# Shaping a nanobody against a fungal AA1-like protein

The target was an AA1-like domain-containing protein from the fungal order Pleosporales. Its site was a patch of β-strands and neighbouring loops, with histidines and acidic residues on one side and phenylalanines, a leucine and asparagines on the other.

Target sequence, possibly one domain of the full protein: MRFSTALVSLAATLPLVSAVDFNSFNDPQCNGFQEHYHLNPNSKGNLADTRRSFLVNGAQAGCHLKFYTGLNQAPNDGSTLSFTTETDNECYWTSDNRQFRSFGFYCP

Starting nanobody: EVQLVESGGGLVQAGESLRLSCAASGSNLIIRFMGWYRQPPGKQREGVAAITSGGLLLYAESVKGRFAISKANAKNTVYLQMNSLRPEDTAVYYCKVSDRRGEYWGQGTQVTVSS

Predicted complex (target, then binder):
Amino acid sequence: MRFSTALVSLAATLPLVSAVDFNSFNDPQCNGFQEHYHLNPNSKGNLADTRRSFLVNGAQAGCHLKFYTGLNQAPNDGSTLSFTTETDNECYWTSDNRQFRSFGFYCP
Amino acid sequence: EVQLVESGGGLVQAGESLRLSCAASGSNLIIRFMGWYRQPPGKQREGVAAITSGGLLLYAESVKGRFAISKANAKNTVYLQMNSLRPEDTAVYYCKVSDRRGEYWGQGTQVTVSS
């Protein structure tokens, strides 16, 4: 017995599954603010320049962000920084001072 | 419709202070980000300072210790106190606001710092 929640999901989730915001920084630990991004679900793009850390605000449960060291979501491998967007005002960076150039916001 | 009203720019001498303000208005406005950017002459726009929805204050390294961002939540207004101004702070300053629907930019206010 599968009730179709497609209509309910679309009607109920579109306004609830909305944009996430993140702030990007030149330095680790969210130092050196540079640019703010407002992302709709399942969007991706390139950062304006290399960045080292990211602060998520407007957290969106059930989704995740990925940051890639190259342009256009490449490479998609162990060098990526990936996390769920469940926690607001949390800073993400890597201890090896990795620099990132693109991003993707992924929702089921 | 969301409107941003910027004010406080002008011409000052190096070492002086200015205070910018940006008031956001609109129906159903639930603000996630309020911040300031600047575009120096002949250069690309750069971030200056911002406040997140959780109240965290963010600064570019070039202004840290000299500029202070604050807000008045009841008025949906963000302020930028700019102290110890330098000629390199000369730029058009833009307010940016984000809510769940999108991003909104002010029209800009000129700040000119003479030596």

Numbering runs sequentially along each chain, without an antibody scheme. All structures and effects on binding came from computational prediction, and none was measured. Each design was built on and compared with the best so far, called the reference. All changes were to the nanobody.

## CDR3 and the strand carrying the histidines

The first design, E103A in CDR3, was predicted to diminish binding sharply. E103 had hydrogen-bonded to the target's H36 and to the backbone of its H38, while also resting against H38. Alanine has neither the reach nor the polar atoms for this, which may be why the variant could not be reliably placed on the target.

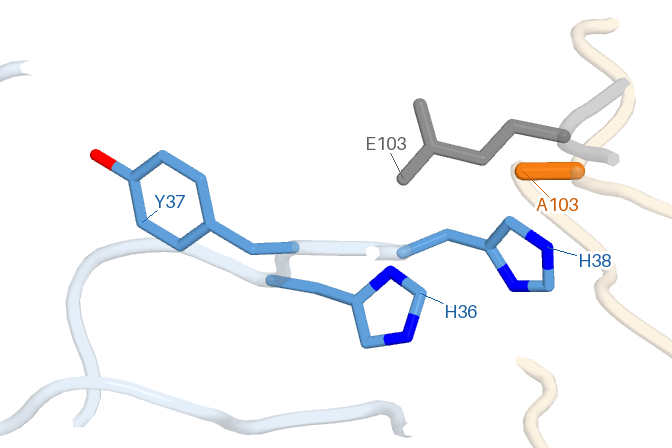
E103A beside target H36, Y37 and H38, with the old side chain in gray, the new one in orange and target residues in blue. In every panel, a dashed line is a polar contact in that particular model; the text counts only contacts that most of the models share.

Combining Y59W in CDR2 with D99S and G102L in CDR3 was expected to reduce affinity greatly. Y59 had made a main-chain hydrogen bond with target F33, while D99 and G102 only grazed target H38. No dependable complex emerged, and those contacts did not reveal which change was responsible.

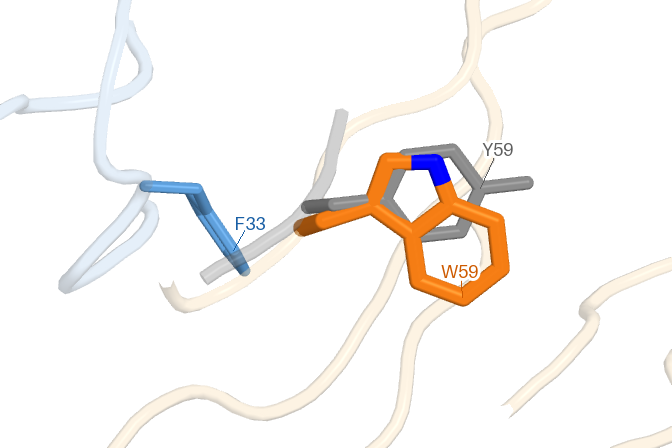
Y59W with target F33.

F33D in CDR1, paired with Y59L, was also predicted to diminish binding severely, leaving the binding mode unresolved. The nanobody's F33 had lain against target N23, F33 and H36. Replacing that ring with a small charged group plausibly cost a nonpolar anchor. Leucine could in principle keep the backbone bond at 59, but its effect was not isolated.

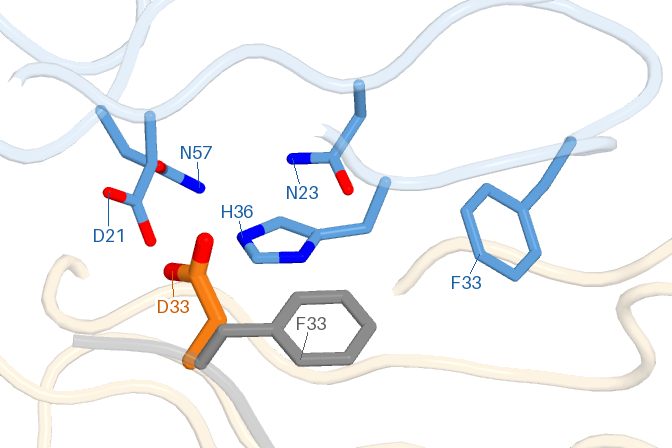
F33D, overlaid on the earlier design's pose, with target D21, N23, F33, H36 and N57.

On its own, S98R was expected to reduce affinity drastically. This CDR3 serine had hydrogen-bonded to target D21 and H38. Arginine can pair with aspartate, yet the model found no convincing arrangement, suggesting that there was room here only for a short side chain.

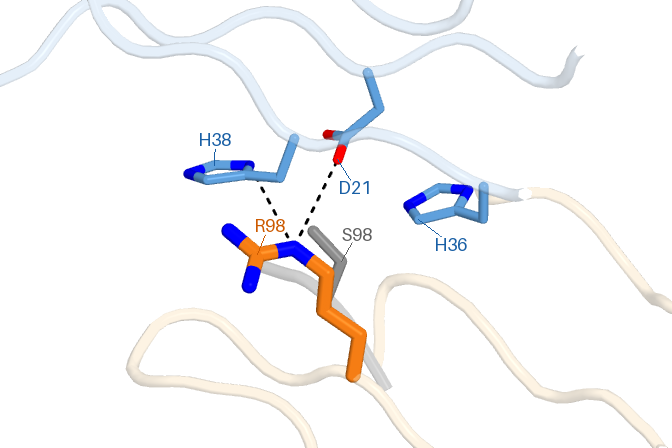
S98R with target D21, H36 and H38.

For S53R, R100K and G102F together, the prediction was much diminished binding. S53 in CDR2 had hydrogen-bonded to target D88, R100 had brushed target L16, S18, A19 and H38, and G102 had skimmed H38. Added bulk at 53 or 102 may have interfered, but the complex was too uncertain to tell.

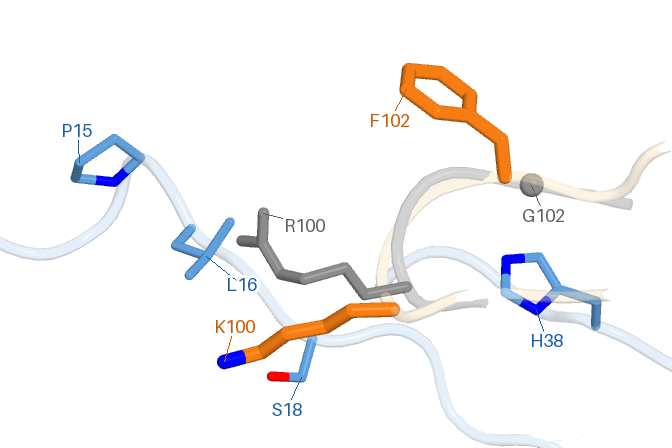
R100K and G102F with target P15, L16, S18 and H38.

## CDR1 and the acidic patch

R32L with R100M was expected to reduce affinity, though less drastically. In CDR1, R32 had formed a salt bridge with target D21, hydrogen-bonded to the backbone of target A19 and leaned on target G58. Leucine kept only a faint touch on D21, and M100 just reached target H38. The nanobody's K96 also lost its salt bridge to target E35. Removing the charge opposite D21 was the likeliest cost, although it was not tested alone.

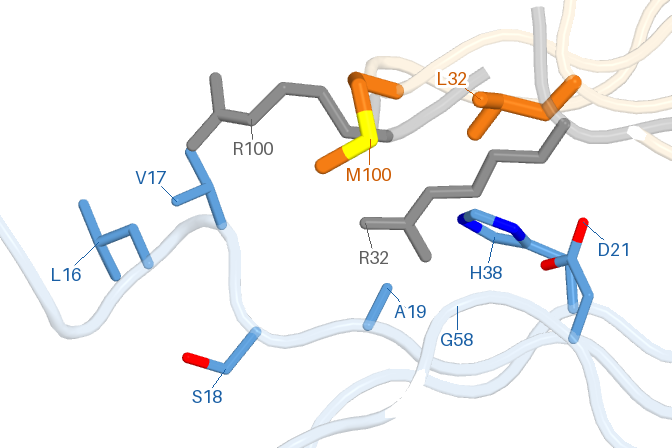
R32L and R100M with target L16, V17, S18, A19, D21, H38 and G58.

## CDR2 and the surface around target L55

The next design, L56F with R100I, was predicted to boost binding. In CDR2, F56 kept leucine's contact with target L55 and extended to target N89, while I100 stayed marginal, near target A19 and H38. The broader ring may have helped, enough to offset several losses: T52's hydrogen bond to target N89, L58's contact with target L55 and K96's salt bridge to target E35. Both changes entered the reference.

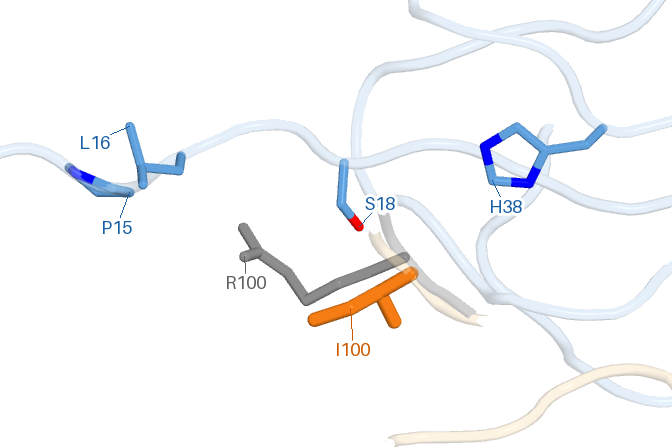
R100I with target P15, L16, S18 and H38.

F56R, Y59Q and I100R were together expected to enhance affinity further. R56 still lay on target L55, presumably using its long hydrocarbon stem, but no longer on N89. Q59 kept the backbone bond to target F33, and the restored R100 remained peripheral. Elsewhere, R32 settled against target G58 and S53 gained a hydrogen bond to target N57, while A50 lost contact with target F33. No single change could be credited, and all three were carried forward.

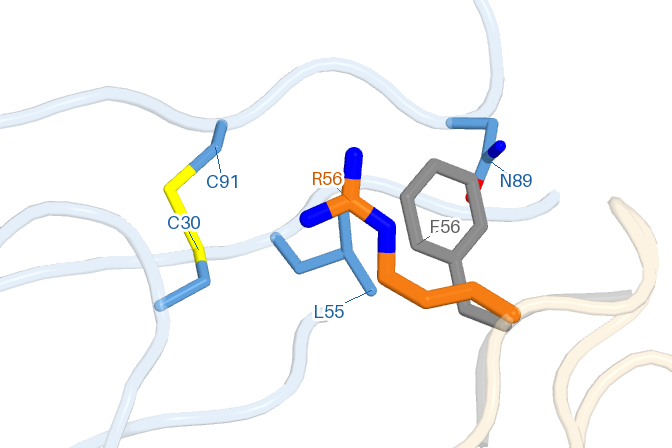
F56R with target C30, L55, N89 and C91.

A steep drop in affinity was expected for R56L, L58F and G102A, which gave no trustworthy complex. L58 had nestled against target N23, F25 and F33, so a rigid ring may have crowded that spot. Leucine at 56 had already been accommodated against target L55 in the starting design, making it a weaker suspect, but the loss of glycine near target H38 could also have mattered.

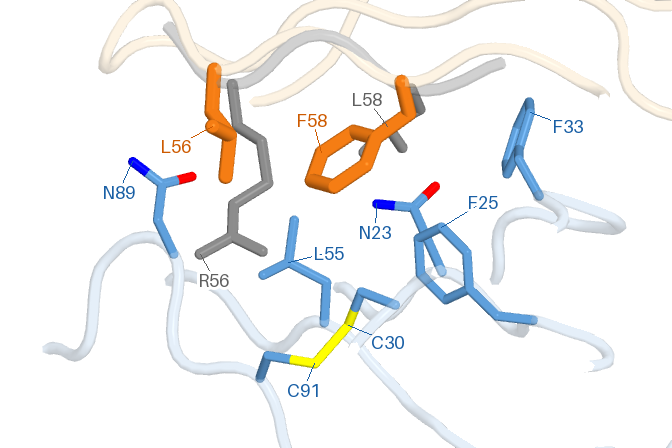
L58F and R56L with target N23, F25, C30, F33, L55, N89 and C91.

T52Q alone was predicted to diminish binding substantially. Threonine had rested on target N57. Glutamine kept that contact, reached target L55 and hydrogen-bonded to target N23 and N89. A50 regained target F33, while R32 came away from target G58. The richer contacts did not explain the result, though confining a long, flexible polar side chain may have cost more than its bonds returned.

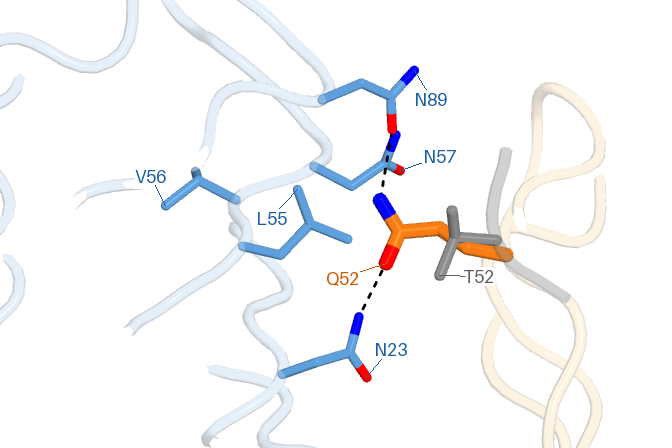
T52Q with target N23, L55, V56, N57 and N89.

The combination of R56I, L58F and S98P was expected to reduce affinity heavily, and its position on the target was unclear. It altered the contact with target L55 and again put a ring against target N23, F25 and F33. Proline also removed the hydroxyl that had served target D21 and H38, and would have constrained the CDR3 backbone. Any of these could have contributed.

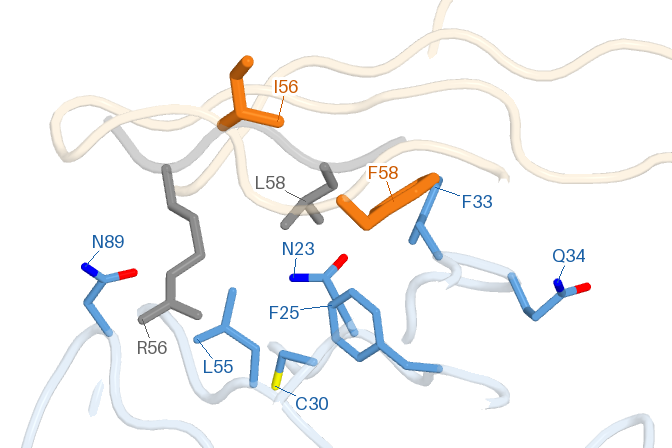
L58F and R56I, overlaid on the earlier design's pose, with target N23, F25, C30, F33, Q34, L55 and N89.

With T52I alone, the model predicted a boost in binding. Isoleucine kept the contact with target N57 and added target L55. R32 gained a backbone hydrogen bond to target N57, while the nanobody's F33 lost target N23. S53 gave up a hydrogen bond to target N57 but was still bonded to its backbone. Glutamine had reached L55 too, so the benefit probably came from covering it with a nonpolar side chain that kept threonine's branched shape. This design became the reference.

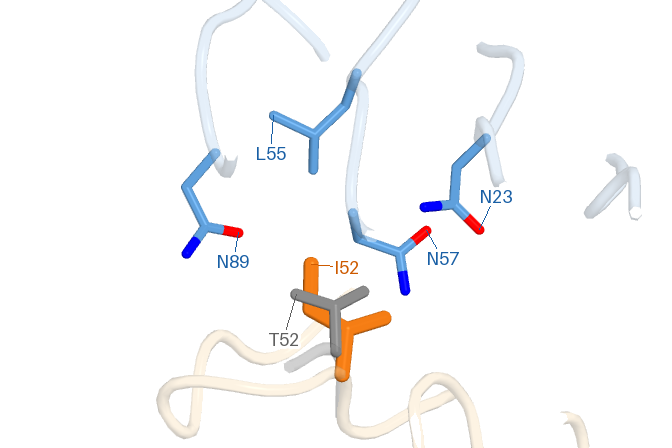
T52I with target N23, L55, N57 and N89.

R32T, I52S and L58W together were predicted to diminish binding greatly, with no credible arrangement of the two chains. Threonine could not replace R32's salt bridge to target D21, serine offered little cover for target L55 and N57, and tryptophan brought far more bulk to target N23, F25 and F33. Their individual costs could not be separated.

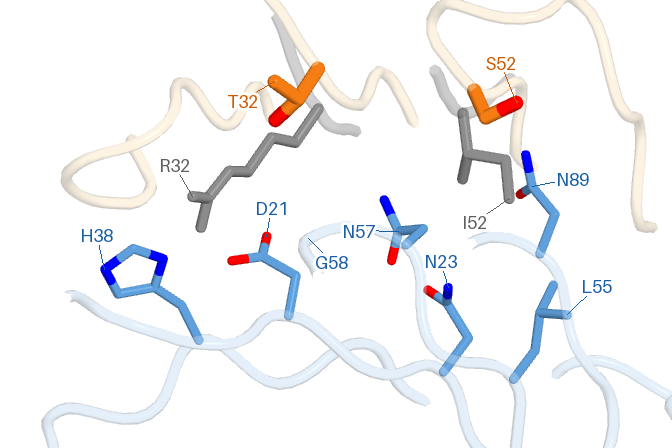
R32T and I52S, overlaid on the earlier design's pose, with target D21, N23, H38, L55, N57, G58 and N89.

Pairing S53R with R56H was expected to reduce affinity by a wide margin. R53 retained a hydrogen bond to target N57 and formed a salt bridge with target D88. However, H56 lay on target N89 instead of L55, and R32 lost its backbone bond to target N57. The new charge pair apparently did not compensate for these shifts.

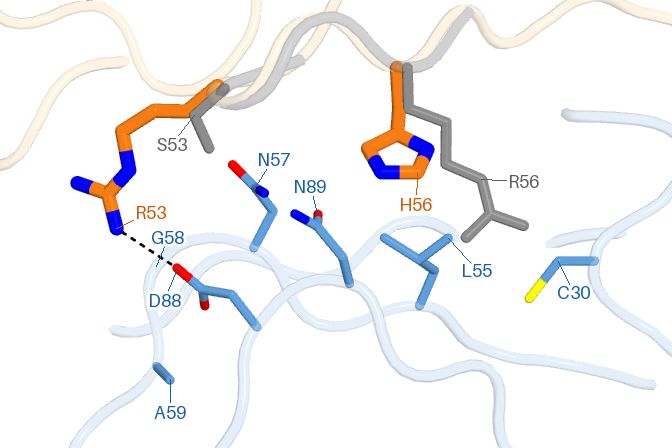
S53R and R56H with target C30, L55, N57, G58, A59, D88 and N89.

Binding was predicted to diminish markedly with G54Y and L58N, and the complex was poorly defined. G54 had no persistent target contact, though glycine may have helped CDR2 turn. Asparagine is close to leucine in size but polar, probably a poor match for target F25 and F33.

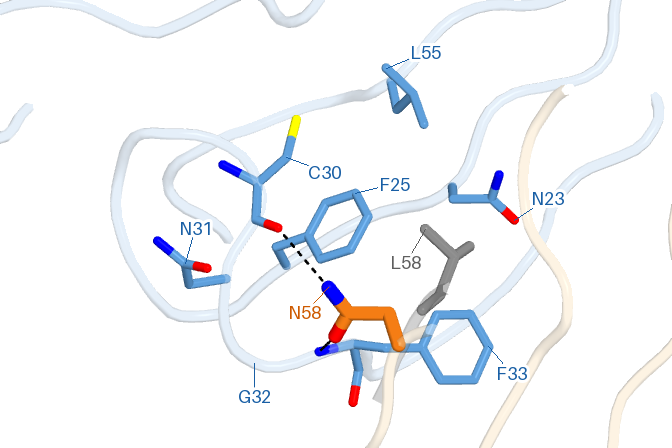
L58N with target N23, F25, C30, N31, G32, F33 and L55.

S53D, L58Y and R100K were likewise expected to reduce affinity strongly, leaving no reliable structure to inspect. Aspartate replaced the serine bonded to target N57's backbone and may have been repelled by target D88. Tyrosine put yet another ring beside target F25 and F33, while lysine preserved the charge at a position that hardly met the target.

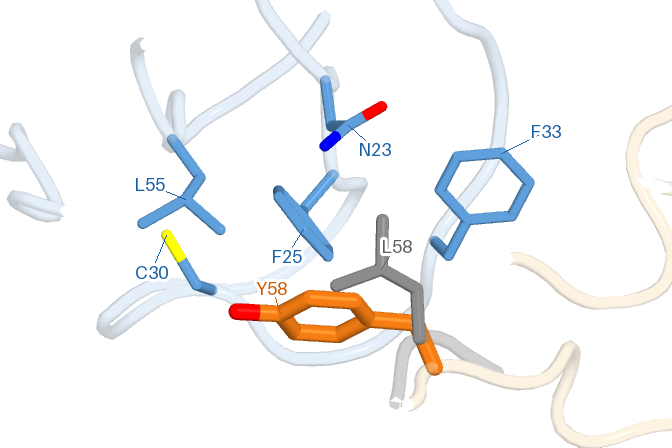
L58Y with target N23, F25, C30, F33 and L55.

## CDR3 and the rim of the interface

S98D, D99Q and G102S were predicted to diminish binding dramatically. D99 and G102 had only glanced off target H38, whereas S98 had hydrogen-bonded to both it and target D21. An acid facing D21 was a plausible source of repulsion, but the variant could not be placed well enough to check.

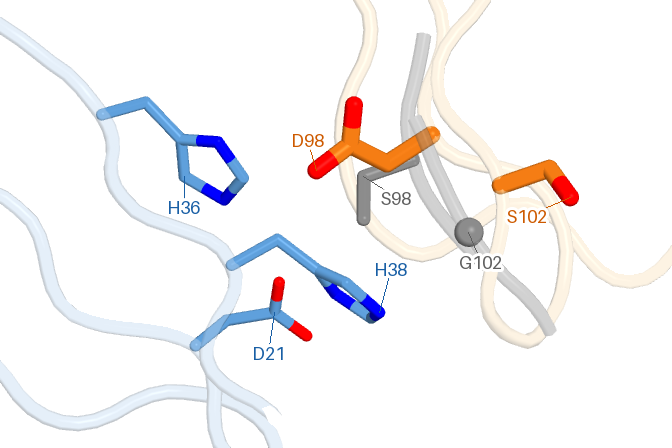
S98D and G102S with target D21, H36 and H38.

L57K was expected to leave affinity about the same. Neither leucine nor lysine at this CDR2 position made lasting contact with the target, consistent with a side chain facing solvent. The reference was kept.

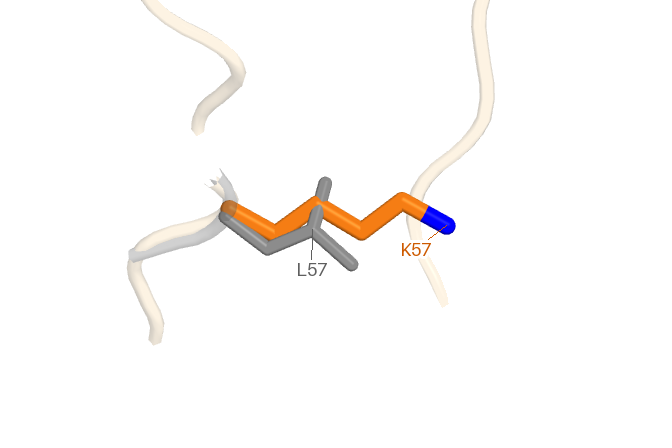
L57K, with no target residue close enough to be drawn.

## What this target wants

The best design carried T52I, L56R and Y59Q relative to the start. It was predicted to bind far better, with a confidently modelled interface.

Final nanobody: EVQLVESGGGLVQAGESLRLSCAASGSNLIIRFMGWYRQPPGKQREGVAAIISGGRLLQAESVKGRFAISKANAKNTVYLQMNSLRPEDTAVYYCKVSDRRGEYWGQGTQVTVSS

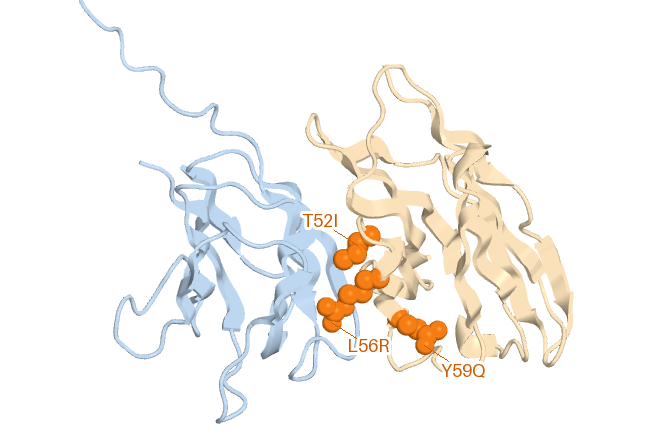
The final complex, with the target in pale blue, the nanobody in pale orange and side chains that differ from the start as orange spheres.

Around the target's acidic and histidine residues, the predictions favored arginine at 32 opposite D21, a small hydrogen-bonding serine at 98 between D21 and H38, and glutamate at 103 against H38. The nanobody's K96 and framework Y37 held target H36 in the final model, although neither was varied. G47 and Q59 made backbone bonds to target Q34 and F33, respectively.

On the more nonpolar side, they favored phenylalanine at 33 against target F33 and H36, branched isoleucine at 52 over target L55 and N57, and leucine at 58 against target N23, F25 and F33. Serine suited position 53, and arginine at 56 maintained contact with target L55. Position 57 tolerated lysine, and position 100 contributed little direct contact.

The clearest changes to avoid, each unfavorable alone in the predictions, were alanine at 103, arginine at 98 and glutamine at 52. Every design that replaced R32, F33, S53, L58 or G102 was also predicted to diminish binding, though always alongside other changes. Extra hydrogen bonds or a new salt bridge did not guarantee a gain, and the predictions favored a close fit in CDR2 with the existing anchors left intact.